Researcher: What surface does this 70-residue minibinder cover on its target, an ABC transporter permease from a Flavobacteriales bacterium?

The target: MEKIHQHIDIKKFLPHRPPMLLVDDLLYIDKKSVTTSFKINVNCIFVSENRFMACGLIENAAQTCSAIVGQSFFKKNDHNGDSNKVIGFINHVKNVTINHLPEAGRCLISHAELISRLDTGEQTVCKMRCEIKEREQVVSNCEITLLIKSL

The starting binder: GKPRIYAELVKFDDDGTLYLYLFAYRDDDDADVDVLKFDPDTSIEEIEEEAEEYADDNDAALDFTFNLFR

Computed backbone of the complex, before any changes:
């Protein structure tokens, strides 16, 4: 039996993502935007040599963007969101700029805005812009597209 | 200039799954990002080979950095 290299399609990685939460507080949310805060714990898996790595910034942005989308799939009378089960995938992460990698212990303020939403019946495609700041200085900007499917 | 790819490798704590984040920079400061998932026992050499194939497919030079967890 031959050994085979595993090349995993990125379209599948989110449904099996461990419960690593990279958002502490939801500071503001409406139908088109959200602002979150996150204190970078020195023990966070995305910290290396006292710096929050680029992949951590991407995951923080993705989770921030997910809050905009998530609010439309949970209703007031749906305790714990069990009545409408959906899964979300990051379809694209584009136009990523990173000005610096923040030190562990710093607080990130991330603001995401919905640019467009396209419903195709069984799927929803949401395009969002996210800006991450540390102490009023821009750390990163990106554009994230989420693909949402009903189960 | 030739596009450059910056790669970060992360191992998740709970099941040891490895995720390779590939930041593809063209002639500016903007990157497009892809993420590759590997089984926990995938060797670093195999992951480096996949990263190099990704770079070749995109006609890019590869910068590779490991961010292994403790």
């Amino acid at each position: 039996m031959e050994k085979i290299h595993q090349h995993i399609d990125i379209k599948k990685f989110l449904p099996h993502r461990p419960p690593m939460l990279l958002v502490d507080d939801l500071l503001y949310i409406d139908k088109k935007s959200v602002t979150t805060s996150f204190k970078i714990n020195v023990n966070c898996i995305f910290v290396s040599e006292n710096r929050f790595m680029a992949c951590g910034l991407i995951e923080n942005a993705a989770q921030t963007c997910s809050a905009i989308v998530g609010q439309s799939f949970f209703k007031k009378n749906d305790h714990n969101g069990d009545s409408n089960k959906v899964i979300g995938f990051i379809n694209h992460v584009k136009n990523v700029t990173i000005n610096h990698l923040p030190e562990a212990g710093r607080c990130l303020i991330s603001h995401a805005e919905l640019i467009s939403r396209l419903d195709t019946g069984e799927q929803t495609v949401c395009k969002m812009r996210c800006e991450i700041k540390e102490r009023e200085q821009v750390v990163s900007n990106c554009e994230i597209t989420l693909l949402i499917k009903s189960l | 200039g030739k596009p450059r790819i910056y790669a970060e490798l992360v191992k998740f704590d709970d099941d040891g799954t490895l995720y390779l984040y590939l930041f593809a920079y063209r002639d500016d400061d903007d990157a497009d990002v892809d993420v590759l998932k590997f089984d926990p026992d995938t060797s670093i050499e195999e992951i480096e080979e996949e990263a190099e194939e990704y770079a070749d497919d995109n006609d890019a030079a590869l910068d590779f950095t490991f961010n292994l967890f403790r």

Modeller: It covers a strand edge and a neighbouring patch of helix and loop. The binder's third strand pairs with the target's Val93, Asn95 and Val96, while its other strands lie over the helix from Ala54 to Glu59 and loop residues Ile45, Phe46, Ser48 and Met53. All structures here, and the binding outcomes drawn from them, are computed rather than measured.

Researcher: The binder's terminal Arg70 hydrogen-bonds to the backbone of target Val47. Does the Arg70→Ile variant still hold on as well?

Modeller: No, it is predicted to hold on far less well. Isoleucine finds no stable contact, and its side chain cannot hydrogen-bond, which may contribute.

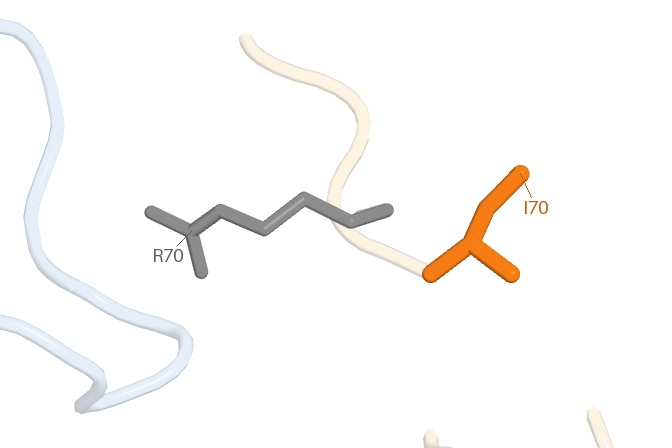
Arg70→Ile, with the old side chain gray and the new one orange; target residues, blue in close-ups, are too distant to appear here. Dashes in these pictures mark polar contacts in a single prediction; the discussion ignores those that don't recur across predictions.

Researcher: Binder Thr65, on the fourth strand, has no regular target contact. What's Thr65→Phe likely to do to binding?

Modeller: Likely diminish it greatly. The candidate has no reliable placement on the target, which the contacts don't explain.

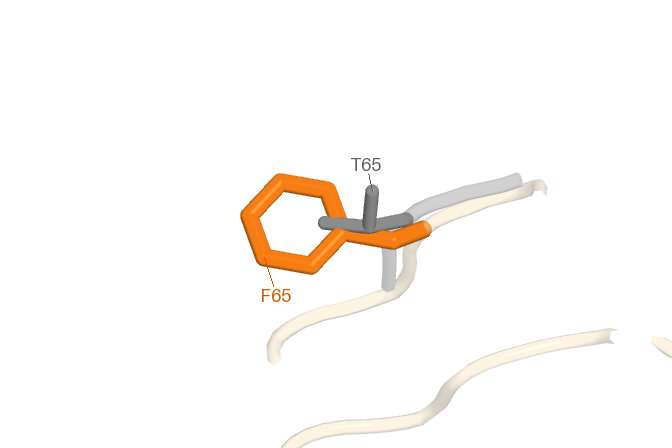
Thr65→Phe, with no target residue near enough to draw.

Researcher: On the binder's second strand, Tyr21 rests against target Cys55 and Glu59, hydrogen-bonding to the latter. Binder Glu49, in the helix, has no target partner. How would binding shift with Tyr21→Leu + Glu49→Asn?

Modeller: It would likely weaken sharply, with no dependable binding mode. Losing tyrosine's ring and hydroxyl is a plausible cause, but neither replacement is isolated.

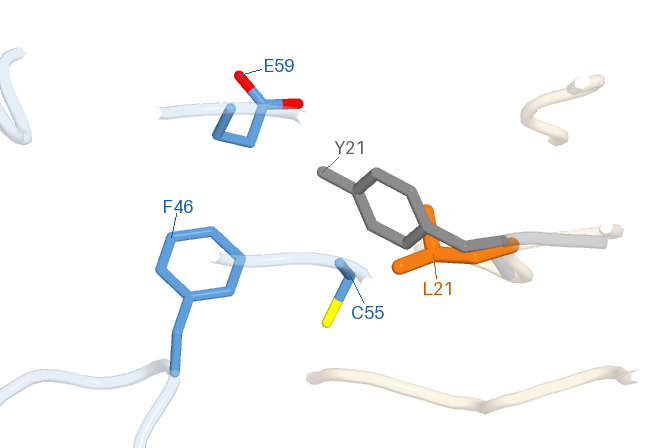
Tyr21→Leu beside target Phe46, Cys55 and Glu59.

Researcher: Binder Ala31 makes backbone hydrogen bonds with target Asn95 and Val96. Does Ala31→Leu weaken binding?

Modeller: Yes, severely, in the prediction, and the docking becomes uncertain. Leucine may be too bulky to let the two backbones meet.

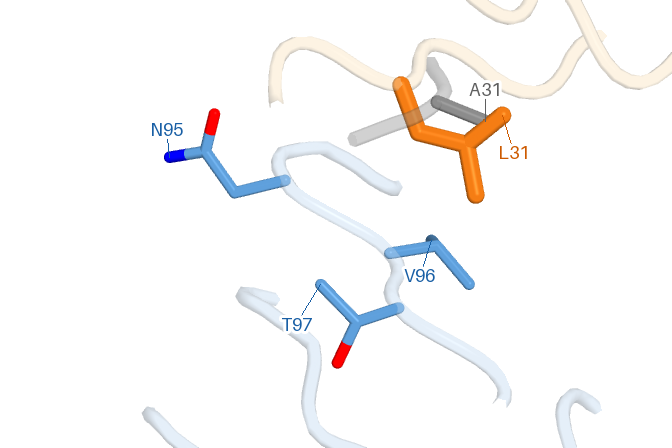
Ala31→Leu beside target Asn95, Val96 and Thr97.

Researcher: Along that strand, binder Val33 pairs with the backbone of target Val93 and nestles against Val93 and Val96. Verdict on Val33→Trp?

Modeller: Predicted to be highly detrimental. No convincing complex emerges, perhaps because the indole overfills a space suited to valine.

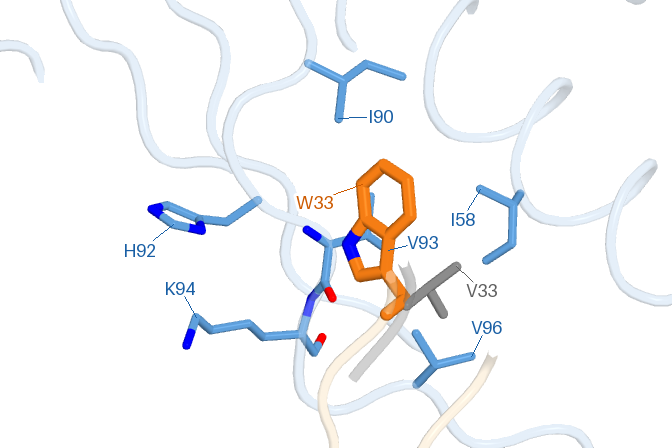
Val33→Trp among target Ile58, Ile90, Val93 and Val96.

Researcher: On the binder's second strand, Tyr19 has no steady partner, while Phe23 lies against target Ala54 and Ile58. Does Tyr19→Phe + Phe23→Tyr hold on as well as the incumbent?

Modeller: No, its modelled hold is much poorer and its position unresolved. Burying a hydroxyl against nonpolar residues could be costly, though the replacement at 19 may also matter.

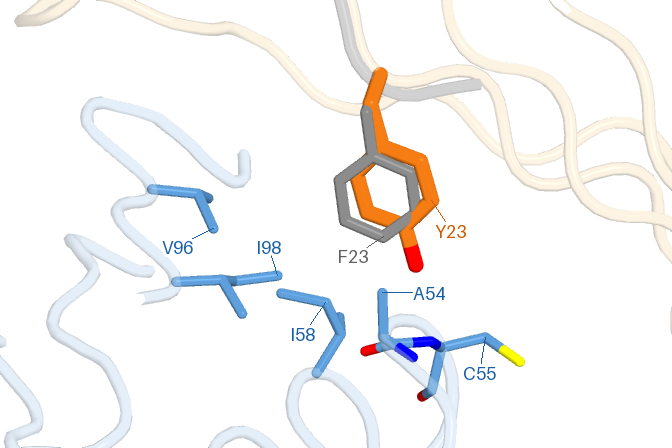
Phe23→Tyr near target Ala54, Cys55 and Ile58.

Researcher: Back at binder Val33, against the two target valines, what's Val33→Phe likely to do?

Modeller: Likely diminish binding greatly, again without a trustworthy placement. Phenylalanine is hydrophobic too, so size or shape is the probable obstacle.

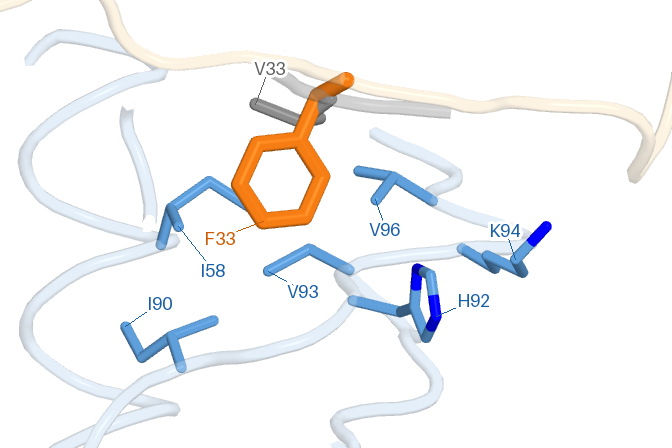
Val33→Phe among target Ile58, Ile90, Val93 and Val96.

Researcher: Neither Val35, on the binder's third strand, nor its loop residue Asp39 consistently touches the target. How would binding shift with Val35→Ala + Asp39→Thr?

Modeller: It would likely weaken a great deal. No clear docking remains, and the contacts offer no reason, though alanine generally supports strands less well than valine.

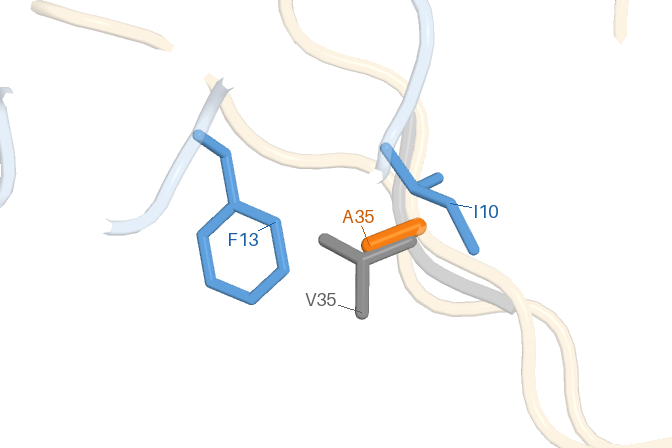
Val35→Ala with target Ile10 and Phe13.

Researcher: At that same noncontacting valine, does Val35→Ile weaken binding?

Modeller: No, it strengthens predicted binding, and this candidate becomes the incumbent. Ile35 just grazes target Glu59. It keeps valine's strand-friendly branching, and its extra carbon may fill a little space.

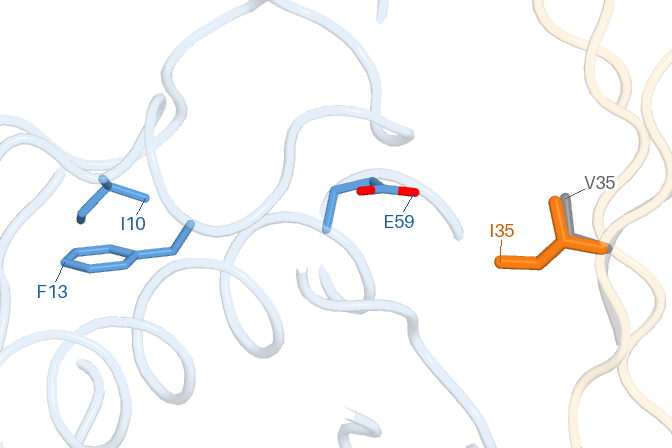
Val35→Ile with target Ile10, Phe13 and Glu59.

Researcher: In this incumbent, Asp32 on the pairing strand lies against target Lys94, forming a salt bridge, and hydrogen-bonds to the Asn95 backbone. Verdict on Asp32→Arg?

Modeller: Strongly detrimental, as computed, with no reliable arrangement. Arginine probably cannot reproduce the short aspartate's bonding, and it brings positive charge beside a lysine.

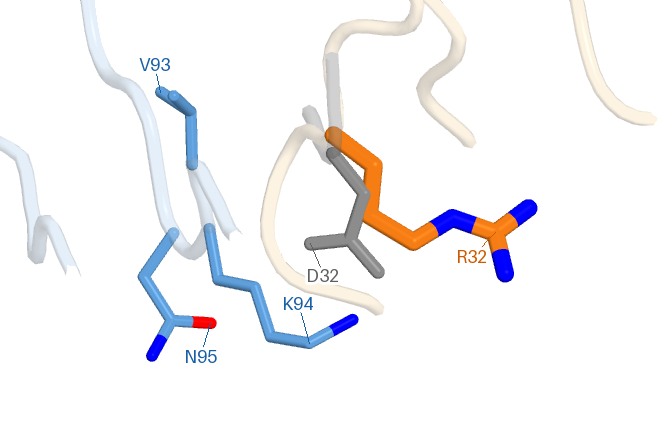
Asp32→Arg beside target Val93, Lys94 and Asn95.

Researcher: Binder Asp14, in a loop, brushes target Pro19. Does the Asp14→Ala variant hold on as well as before?

Modeller: No, it is expected to hold on less well. Alanine loses that touch, so either the contact or aspartate's influence on the loop may be useful.

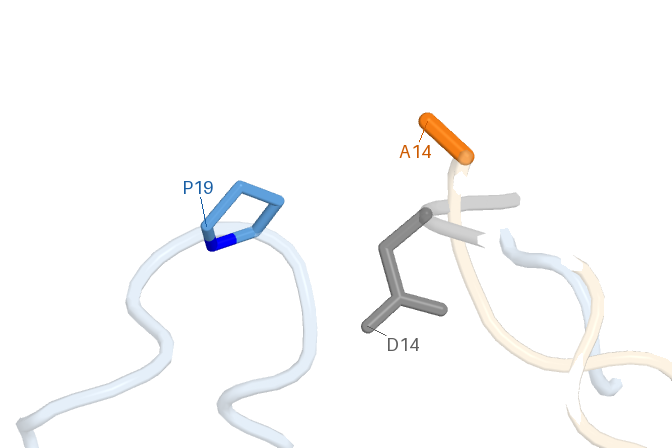
Asp14→Ala near target Pro19.

Researcher: What's Val33→Glu likely to do, where the binder meets target Val93 and Val96?

Modeller: Likely diminish binding drastically. The candidate has no settled position, plausibly because burying a charge among hydrophobic side chains is expensive.

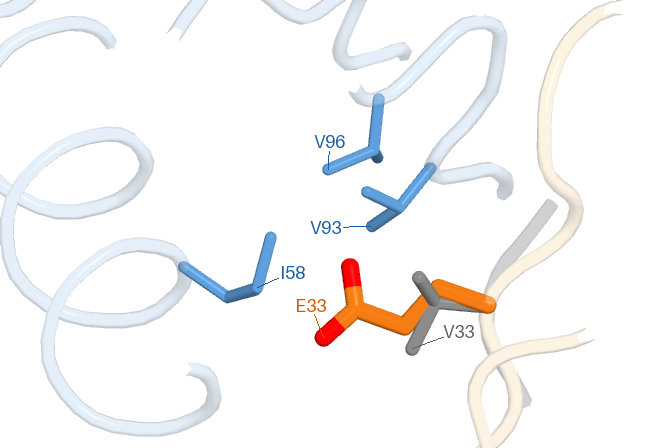
Val33→Glu among target Ile58, Val93 and Val96.

Researcher: Glu8, on the binder's first strand, contacts target Met53, Ala54 and Cys55, hydrogen-bonding to the backbone of the last two. Binder loop residue Asp13 skims target Ile45. How would binding shift with Glu8→Arg + Asp13→Asn?

Modeller: It would likely weaken sharply, leaving the docking uncertain. A carboxylate suits exposed backbone amides at the start of a helix, whereas arginine cannot accept their hydrogen bonds. That suggests a cause without excluding Asp13→Asn.

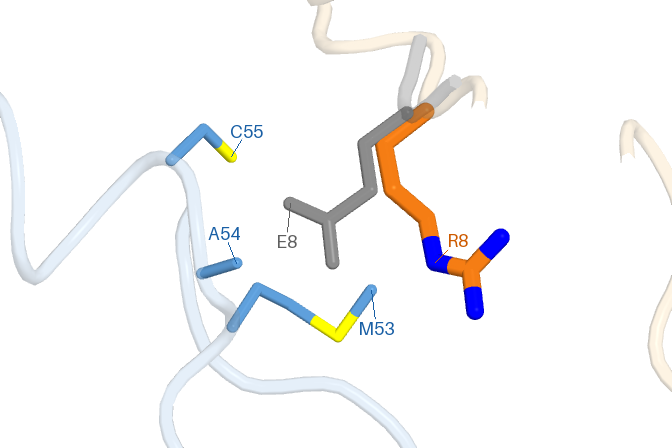
Glu8→Arg beside target Met53, Ala54 and Cys55.

Researcher: Binder Asp30, in the loop before the pairing strand, leans on target Asn95. Does Asp30→Lys weaken binding?

Modeller: No, modelled binding strengthens, and Lys30 joins Ile35 in the incumbent. It rests on target Thr97 instead. Its longer reach may help, as may a positive charge in a very acidic binder loop.

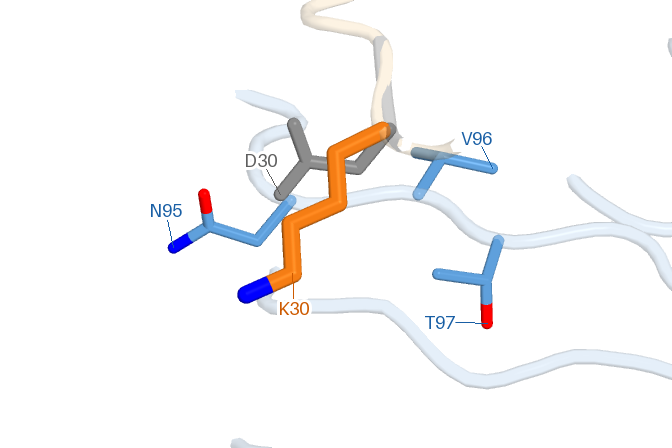
Asp30→Lys beside target Asn95, Val96 and Thr97.

Researcher: Binder Asp32 still engages target Lys94 and Asn95, while Arg70 now only grazes target Asn43. Verdict on Asp32→Glu + Arg70→Asn?

Modeller: Detrimental, by prediction. Glu32 contacts and hydrogen-bonds to target His92 instead, and Asn70 has no lasting partner. The longer acid may fit aspartate's site poorly, but the two effects aren't separated.

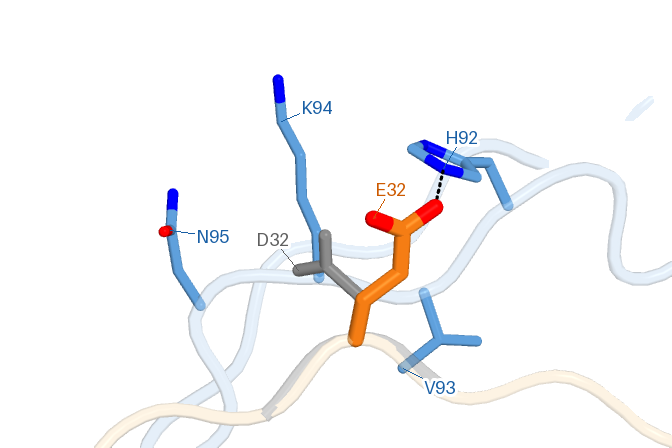
Asp32→Glu with target His92, Lys94 and Asn95.

Researcher: Binder Ala31 pairs with target Asn95 and Val96. Does the Ala31→Thr variant hold on as well?

Modeller: No, its predicted hold is far weaker, with no credible placement. Threonine generally suits strands, so this result, alongside leucine's, suggests there is little room here.

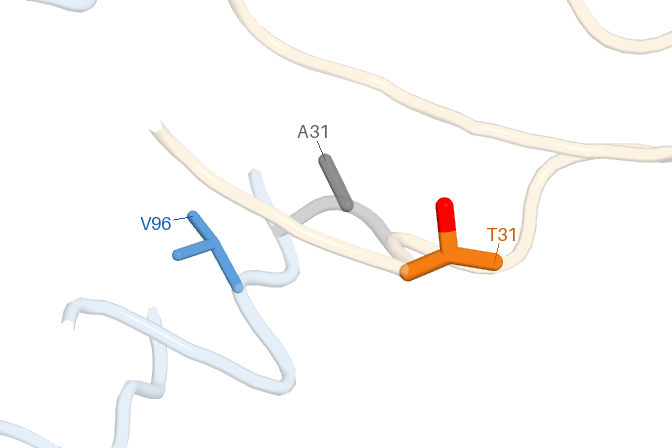
Ala31→Thr beside target Val96.

Researcher: Binder Thr65 has no steady contact, and Arg70 brushes target Asn43. What's Thr65→Phe + Arg70→Asn likely to do to binding?

Modeller: Likely enhance it, and both enter the incumbent. Neither new residue keeps a target contact, but binder Phe66 now meets target Ser48 and Met53, and binder Leu68 meets target Phe46. The binder's tail may have reseated. Neither replacement earns the credit alone, since each also appears in a poorer candidate.

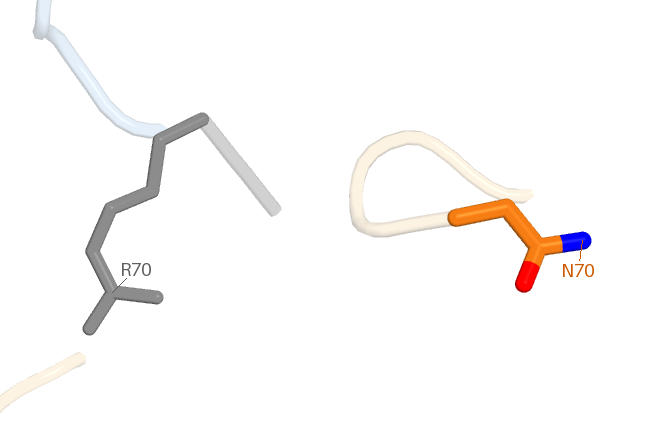
Arg70→Asn, with no target residue near enough to draw.

Researcher: Binder Asp32 touches target Lys94 and Asn95, while Ile47, in the binder's helix, has no target partner. How would binding shift with Asp32→Glu + Ile47→Val?

Modeller: It would likely weaken greatly. Neither new residue holds a contact, and the binder moves, parting its Lys30 from target Thr97 and its Phe66 from target Ser48 and Met53. Glutamate's extra length is again suspect, though never isolated.

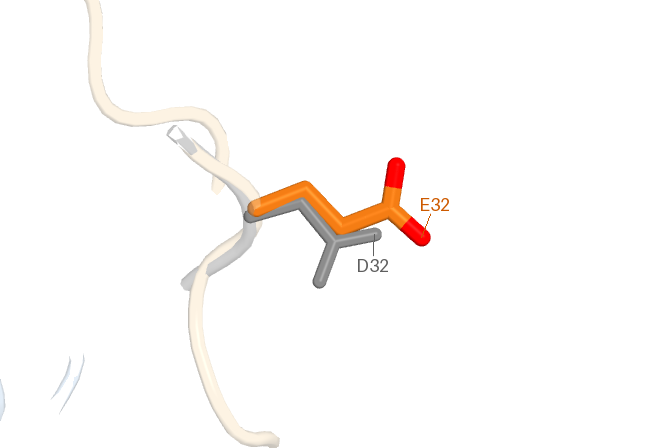
Asp32→Glu, with no target residue close enough to show.

Researcher: Which design comes out best overall?

Modeller: The one carrying Asp30→Lys + Val35→Ile + Thr65→Phe + Arg70→Asn. It is predicted to bind far better than the start, with a confidently modelled interface.

Its sequence: GKPRIYAELVKFDDDGTLYLYLFAYRDDDKADVDILKFDPDTSIEEIEEEAEEYADDNDAALDFFFNLFN

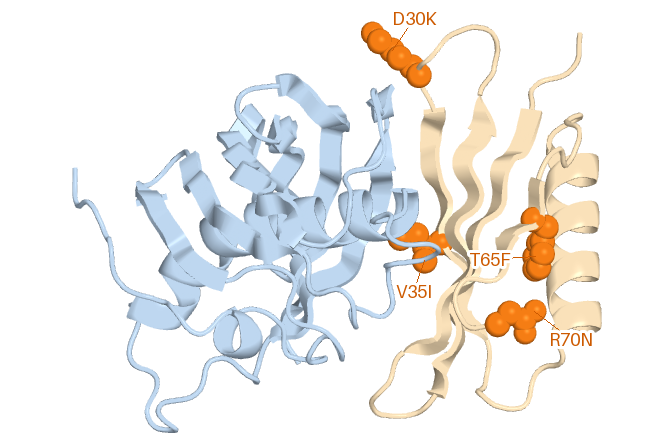
The whole final complex, with the target pale blue, the binder pale orange and side chains that differ from the start as orange spheres.

Researcher: What does this target want from a binder?

Modeller: The predictions favor a strand paired with the target's edge from Val93 to Val96. On the binder, that means a small alanine at 31, a short aspartate at 32 beside target Lys94, and a compact hydrophobic valine at 33. Lysine at 30 and isoleucine at 35 are favored on the flanks.

Against the target's helix, the favored binder offers Glu8 to the backbone of Ala54 and Cys55, Tyr21's hydroxyl to Glu59, and Phe23's nonpolar ring to Ala54 and Ile58, though these preferences rest on paired replacements. Binder Val10, Phe12, Phe66 and Leu68 give hydrophobic cover to target Ile45, Phe46 and Met53, a role inferred from contacts alone. Aspartate is preferred to alanine at binder position 14, beside target Pro19.

The predictions argue against extra bulk at binder position 31, aromatic or acidic residues at 33, and arginine or probably even glutamate at 32. Replacements in the binder's tail need judging in context, since they may alter how their neighbours meet the target.